Shaping a nanobody interface against a glyoxalase

The target is a glyoxalase from Candidatus Rokubacteria bacterium, possibly one domain of the protein, and the binder is a 113-residue nanobody. All structures and outcomes here are computational predictions, and none comes from an assay. Residues are numbered sequentially along each chain, not by an antibody scheme.

Target sequence: MASTSPFHLAFTVRDIGETRAFFGGLLGCAEGFVSDTRVDFDFFGNHLVAHVRRDTAPVAGNIQTDEQRIPLPHFGVILDLAAWETLAERLRGQGTKFLLEPRVRGKGAHEQAVMFLTDPSGNTFEFKGLKDPTPAQLLARR

Starting design: EVQLVESGGGVVQPGGSLRLSCVASRIIVSLVPMAWYRQTPGNQRDWLATIFNEGNIVYADSVKGRFTVSRDNAKNTVYLQMNSLRPEDTALYYCRDFNGDYWGQGTLVTVSS

Backbone model:
């Protein structure tokens, strides 16, 4: 049974055109409403809204992972593992500098893929890949 | 180590034109998105345009119609053609690996009457 309640996120960026190049150009997200102070994206089926603040800066908070400290808050999406692999290959083919390089951990039902990117304004985005990412299975995972 | 070397800056009158070049080494300009930025003293760098490896180009509204980005893959070079220059275009111009940390040292453009 598929969810019909997309997630909505509003966040700040320092420049609308640069943000459109990143989310639209690099990540392939379709745009919705666009003005000189705002742009909407179809972010893998979810609604992201970027609002301009010229003084936007990277967040100060972070959390330690196995590999490195990751900014908090960060935002993202959980994809089918195959879709995640396709995105990772595309991004590597474009010479993308990752905050955390694409990697896969675990086996079978516990297989999990992860990569982190930073947008041009310092917002951190996580792309997680799971074989069958249902909400119930996400909550049951250990 | 990746190097990006901008050139072609200089002094021009309002309404004039300049062509900037960004020669890259140890990175292939057709395989990564490349971008142009500019900076005036005391201000953050402003994004101007990005050319993606597929050839698609996105421009900032402030320069659309006046500036054109192009790429010569055989010379591993990205260009910025600047037309109808205005005094407010006076700045240090940089090229950049858009998704990476590599910047050139910049080339100065001065537009003065």
């Amino acid at each position: 049974m598929a969810s019909t309640s997309p997630f909505h996120l509003a966040f700040t960026v320092r420049d609308i055109g640069e943000t459109r190049a990143f989310f639209g150009g690099l990540l392939g997200c379709a745009e919705g409403f666009v003005s000189d102070t705002r742009v909407d994206f179809d972010f893998f089926g979810n609604h992201l809204v970027a609002h301009v603040r010229r003084d936007t800066a990277p967040v100060a908070g972070n959390i330690q992972t196995d590999e490195q400290r990751i900014p908090l808050p960060h935002f993202g999406v959980i994809l089918d593992l195959a879709a995640w692999e396709t995105l990772a290959e595309r991004l590597r083919g474009q010479g993308t500098k990752f905050l955390l390089e694409p990697r896969v951990r675990g086996k079978g039902a516990h297989e999990q893929a992860v990569m982190f990117l930073t947008d041009p304004s310092g917002n951190t985005f996580e792309f997680k890949g799971l074989k069958d990412p249902t909400p119930a299975q996400l909550l049951a995972r250990r | 180590e990746v190097q990006l070397v901008e050139s072609g800056g200089g002094v021009v009158q309002p309404g004039g034109s300049l062509r900037l070049s960004c020669v890259a080494s140890r990175i292939i300009v057709s395989l990564v998105p490349m971008a142009w930025y500019r900076q005036t003293p005391g201000n953050q760098r402003d994004w101007l345009a990005t050319i993606f490896n597929e050839g698609n180009i996105v421009y900032a509204d402030s320069v659309k119609g006046r500036f054109t980005v192009s790429r010569d893959n055989a010379k591993n070079t990205v260009y910025l053609q600047m037309n109808s220059l205005r005094p407010e275009d006076t700045a240090l111009y940089y090229c950049r690996d858009f998704n990476g940390d590599y910047w050139g040292q910049g080339t100065l453009v001065t537009v003065s009457s």

The starting nanobody lies across a target helix, with framework W47 against target G17 and E18, CDR2 F52 against A21, G25 and L26, and CDR3 F98 against A21. Framework Y37 hydrogen-bonds to target E18, and D46 forms a salt bridge with target R54. Binder P33 and E54 meet target Q94, while N99 and D101 engage target K97. All mutations are in the binder, and each design is made from, and compared with, the current lead.

1. E54N, in CDR2, leaves predicted affinity about the same. The shorter asparagine gives up glutamate's hydrogen bond to target Q94, and binder P33 also loses its contact there. That bond appears dispensable at this stage, and the starting design remains the current lead.

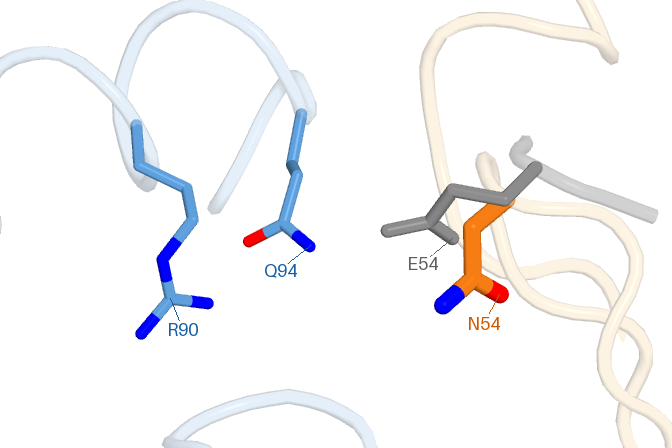
E54N beside target R90 and Q94, with the old side chain in gray, the new one in orange and target residues in blue. Throughout, dashed lines are the polar contacts of just the one model drawn; the discussion ignores those that don't recur across predictions.

2. P33Y + N99P, in CDR1 and CDR3, underperforms in silico and is dropped. Previously P33 rested on target Q94, and N99 touched target L26 and shared a backbone hydrogen bond with K97. The mutant cannot be placed reliably. Proline lacks a backbone NH and tyrosine adds bulk, so either could be responsible.

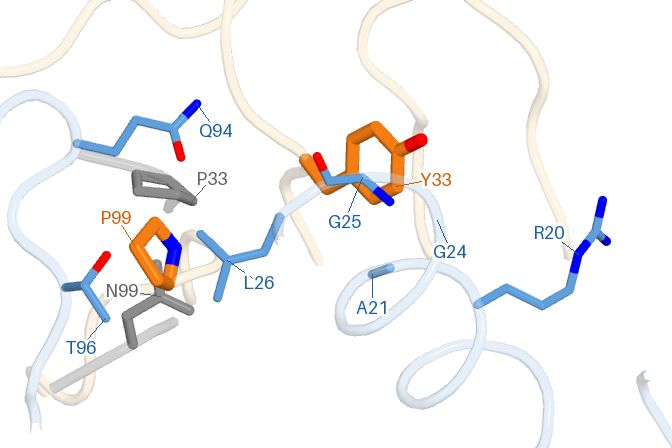
N99P and P33Y with target A21, G25, L26, Q94 and T96.

3. With P33G alone, predicted affinity is lower, and proline stays. No dependable binding mode emerges. Glycine removes the ring that lay against target Q94 and frees the backbone, suggesting that this position needs some nonpolar bulk or conformational restraint.

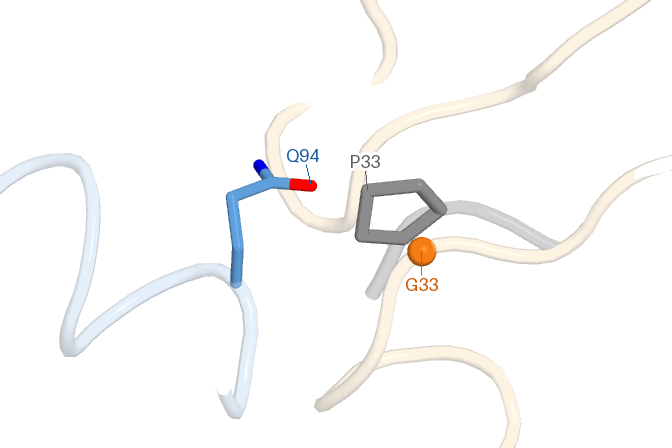
P33G next to target Q94.

4. V58S + F98W, in CDR2 and CDR3, outperforms the start in silico and becomes the current lead. Where phenylalanine met only target A21, tryptophan lies against E18, A21, F22 and P120 and hydrogen-bonds to E18. Serine merely grazes A21, where valine had no stable contact. The larger ring, with its NH donor, is the likelier source of the gain, though neither mutation is tested alone.

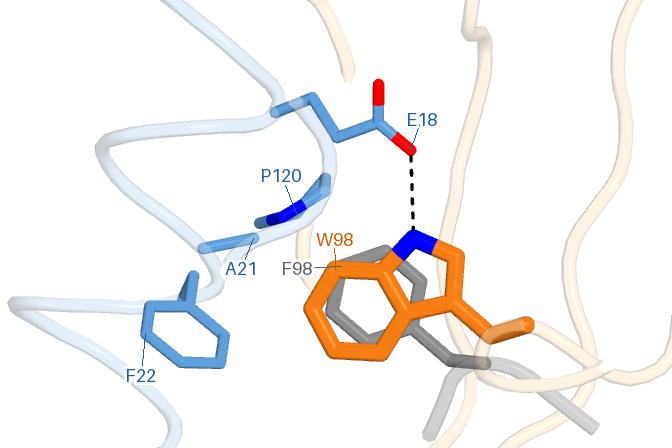
F98W among target E18, A21, F22 and P120.

5. L31W + N99R, in CDR1 and CDR3, gives much lower predicted affinity and is discarded. In the current lead, L31 brushes target Q94 and G95, and N99 brushes G95 through K97. The mutant has no trustworthy placement. Crowding, or repulsion between arginine and target K97, is possible but unconfirmed.

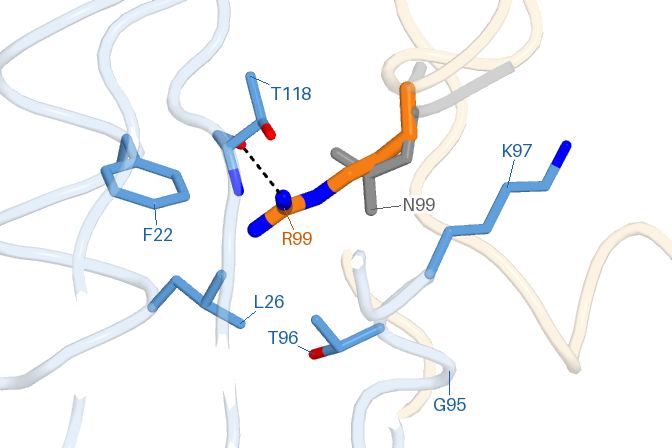
N99R with target F22, L26, G95, T96, K97 and T118.

6. P33G + N99D underperforms badly in silico and is not kept. Both original residues lightly touch the target around G95, and their replacement leaves the complex uncertain. Aspartate might complement target K97, but it does not rescue a glycine already unfavorable in design 3.

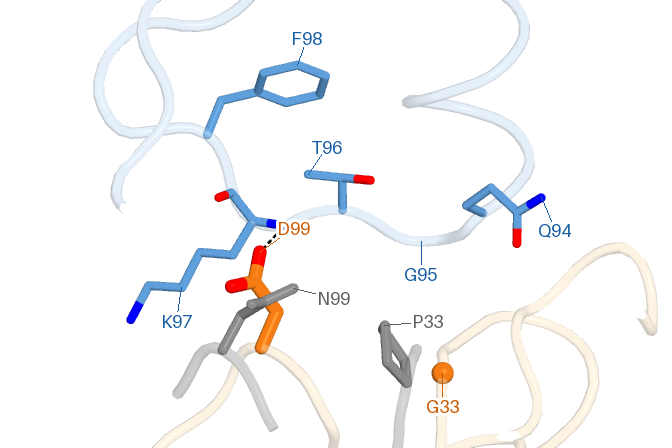
N99D and P33G along target Q94, G95, T96 and K97.

7. For V32I + S58L, predicted affinity falls, so the current lead stands. In CDR1, isoleucine skims target Q94 and G95 just as valine did, while leucine sits more firmly than serine on A21. However, binder W98 loses its hydrogen bond to target E18, and binder D46 approaches the like-charged target D15. These costs may outweigh a new salt bridge from binder D61 to target R20.

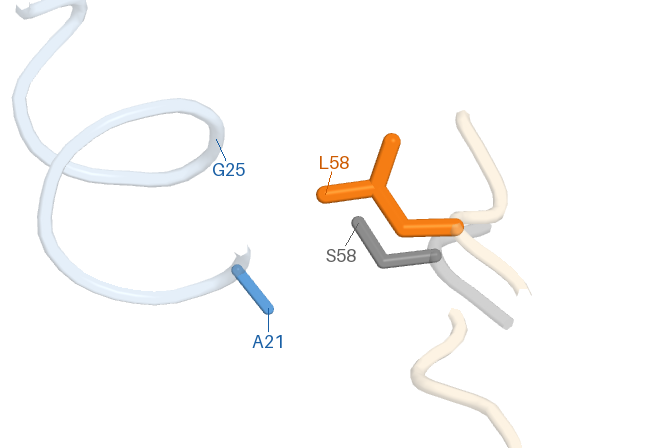
S58L beside target A21 and G25.

8. V32Y is rejected, with far lower predicted affinity. Valine makes only glancing contact with target Q94 and G95, yet the tyrosine variant cannot be positioned with confidence. The contacts do not explain this, although a large ring could disturb the shape of CDR1.

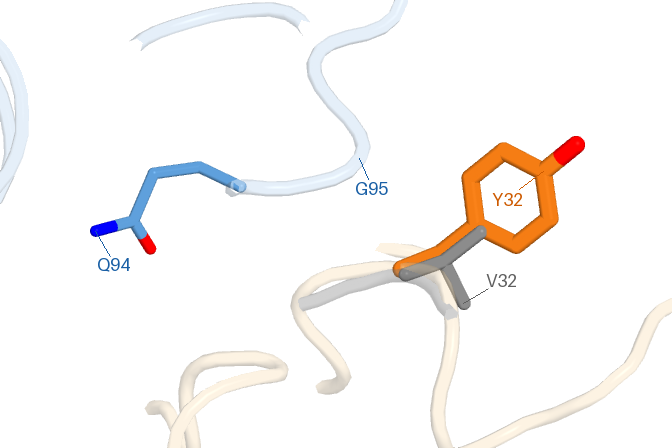
V32Y near target Q94 and G95.

9. F52Q strongly underperforms in silico, and phenylalanine is retained. Its ring spans target L26 and Q94, whereas glutamine yields no reliable complex. A flexible, polar side chain is probably a poor substitute for an aromatic face against leucine.

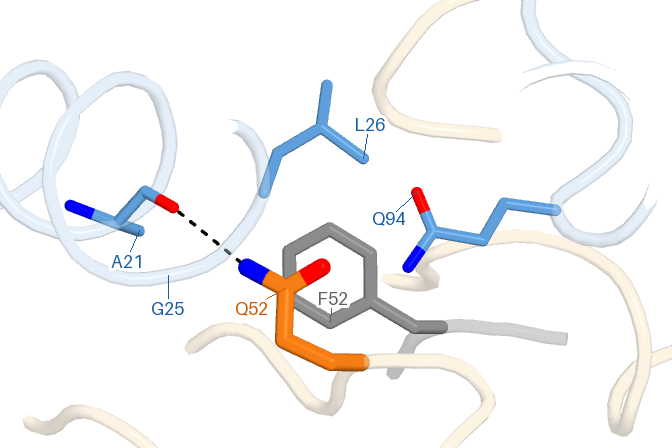
F52Q with target A21, G25, L26 and Q94.

10. S58F raises predicted affinity and becomes the current lead. Serine hardly reached target A21, but phenylalanine covers both A21 and G25. These small residues leave an exposed, flat stretch of helix, which plausibly suits a broad ring.

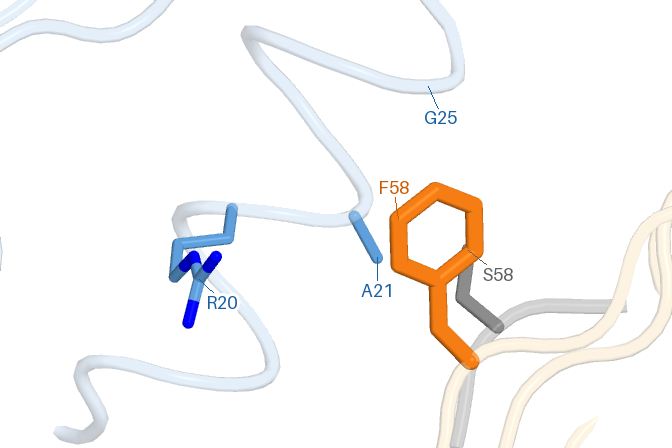
S58F alongside target R20, A21 and G25.

11. N53S + E54L + F58L, all in CDR2, underperforms by a wide margin in silico and is set aside. Serine trades asparagine's hydrogen bond to the target G93 backbone for a backbone bond with Q94. L54 rests on G93, giving up glutamate's salt bridge to target R90 and hydrogen bond to Q94. L58 still covers target A21 and G25. The binder's W98 bond to target E18 and D46 salt bridge to target R54 also disappear, so no single cause can be assigned.

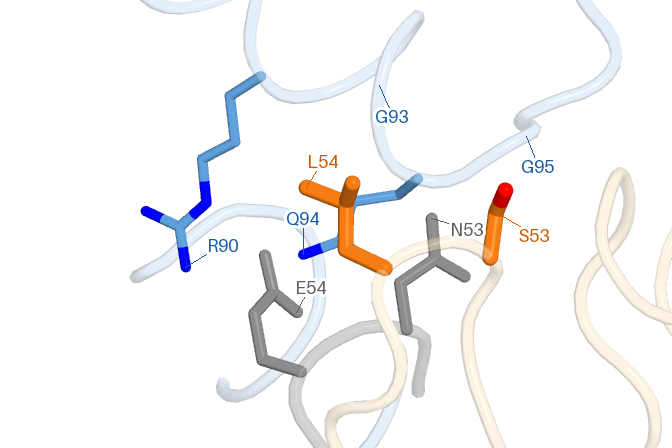
N53S and E54L with target R90, G93, Q94 and G95.

12. Predicted affinity drops sharply with F58V, so F58 stays. Valine touches target A21 but not G25, and binder D101 loses its salt bridge to target K97. This single mutation supports the value of the ring, though the contacts only partly account for so large a drop.

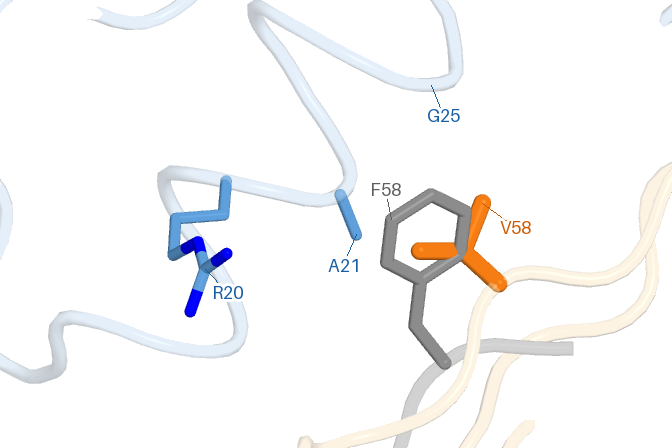
F58V beside target R20, A21 and G25.

13. P33I outperforms the current lead in silico and replaces it. Proline lay against target Q94, whereas isoleucine contacts L26 and G95 and forms a backbone hydrogen bond with G95. Its branched, nonpolar side chain and free backbone NH may both help. Binder N53 gains a backbone bond with target Q94, and the gain comes despite loss of the salt bridge between binder D101 and target K97.

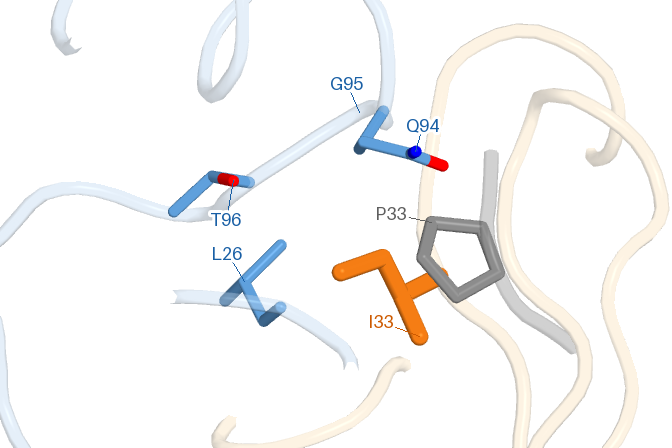
P33I among target L26, Q94, G95 and T96.

14. With L31A + N53G + N99L, predicted affinity is higher, making this the current lead. Alanine, like leucine before it, only grazes target G95. Glycine keeps the backbone bond with target Q94 but sheds asparagine's bond to G93. L99 exchanges a hydrogen bond to the target T118 backbone for contact with F22 and P120. Extending the nonpolar cover beside binder W98 is a plausible benefit, but the mutations are not tested separately.

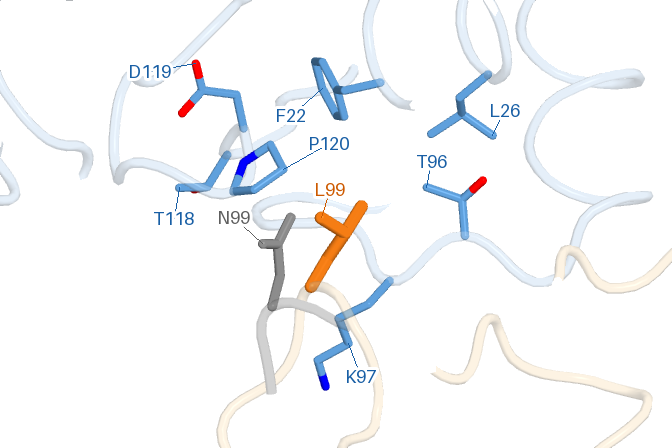
N99L with target F22, L26, T118 and P120.

15. A31V + I33D + F58L has far lower predicted affinity and is not adopted. No credible placement survives to compare with A31 near target G95, I33 on L26 and Q94 through T96, and F58 on A21 and G25. Burying aspartate beside target L26 is a likely cost, and losing the ring at binder position 58 may add to it.

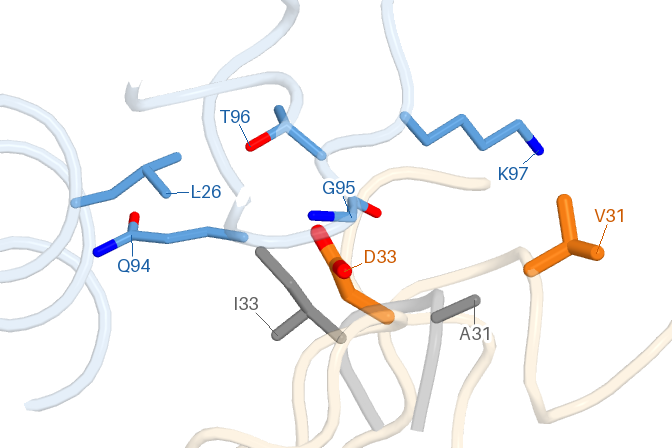
I33D and A31V near target L26, Q94, G95 and T96.

16. G100L, in CDR3, performs about equally in silico, and the current lead is unchanged. Leucine, like glycine, makes only marginal contact with target K97, so its bulk seems to add little. The backbone bond from binder I33 to target G95 is lost without evident penalty.

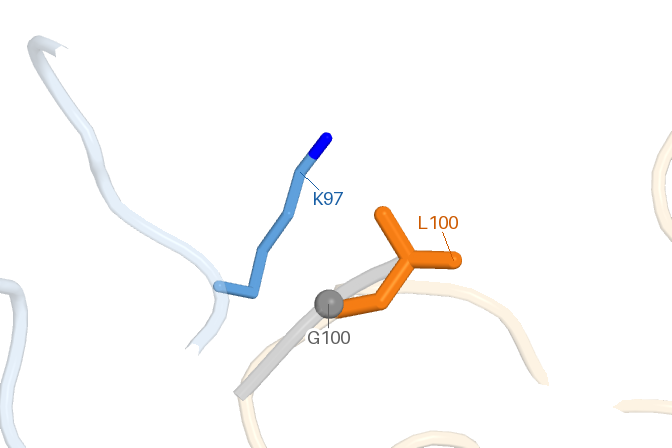
G100L next to target K97.

Design 14 is the best overall. It carries L31A + P33I + N53G + V58F + F98W + N99L relative to the start, with a confidently modelled interface and much higher predicted affinity.

Final design: EVQLVESGGGVVQPGGSLRLSCVASRIIVSAVIMAWYRQTPGNQRDWLATIFGEGNIFYADSVKGRFTVSRDNAKNTVYLQMNSLRPEDTALYYCRDWLGDYWGQGTLVTVSS

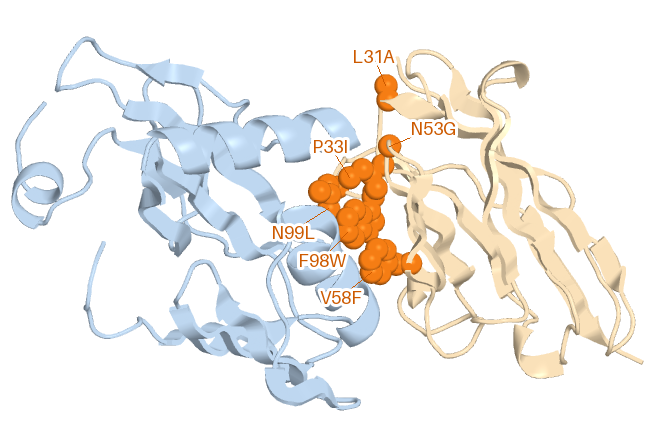
The final complex, with the target in pale blue, the binder in pale orange and side chains that differ from the start as orange spheres.

Against this target, the predictions favor aromatic and nonpolar cover of the helix from E18 to L26. The binder does best with phenylalanine at 58 over target A21 and G25, phenylalanine at 52 against L26, and isoleucine at 33 between L26 and the G95 loop. Tryptophan at 98 and leucine at 99 cover target F22 and P120, though both are supported only in combination with other mutations.

Polar contacts border this core in the favored model: binder Y37 and W98 bond to target E18, Q44 through D46 engage target R54, and G53 and E54 bond to target Q94. The predictions disfavor glycine at binder position 33, tyrosine at 32, glutamine at 52 and valine in place of F58. Less certainly, they argue against charge at 33 or 99, proline at 99 and leucine at 58.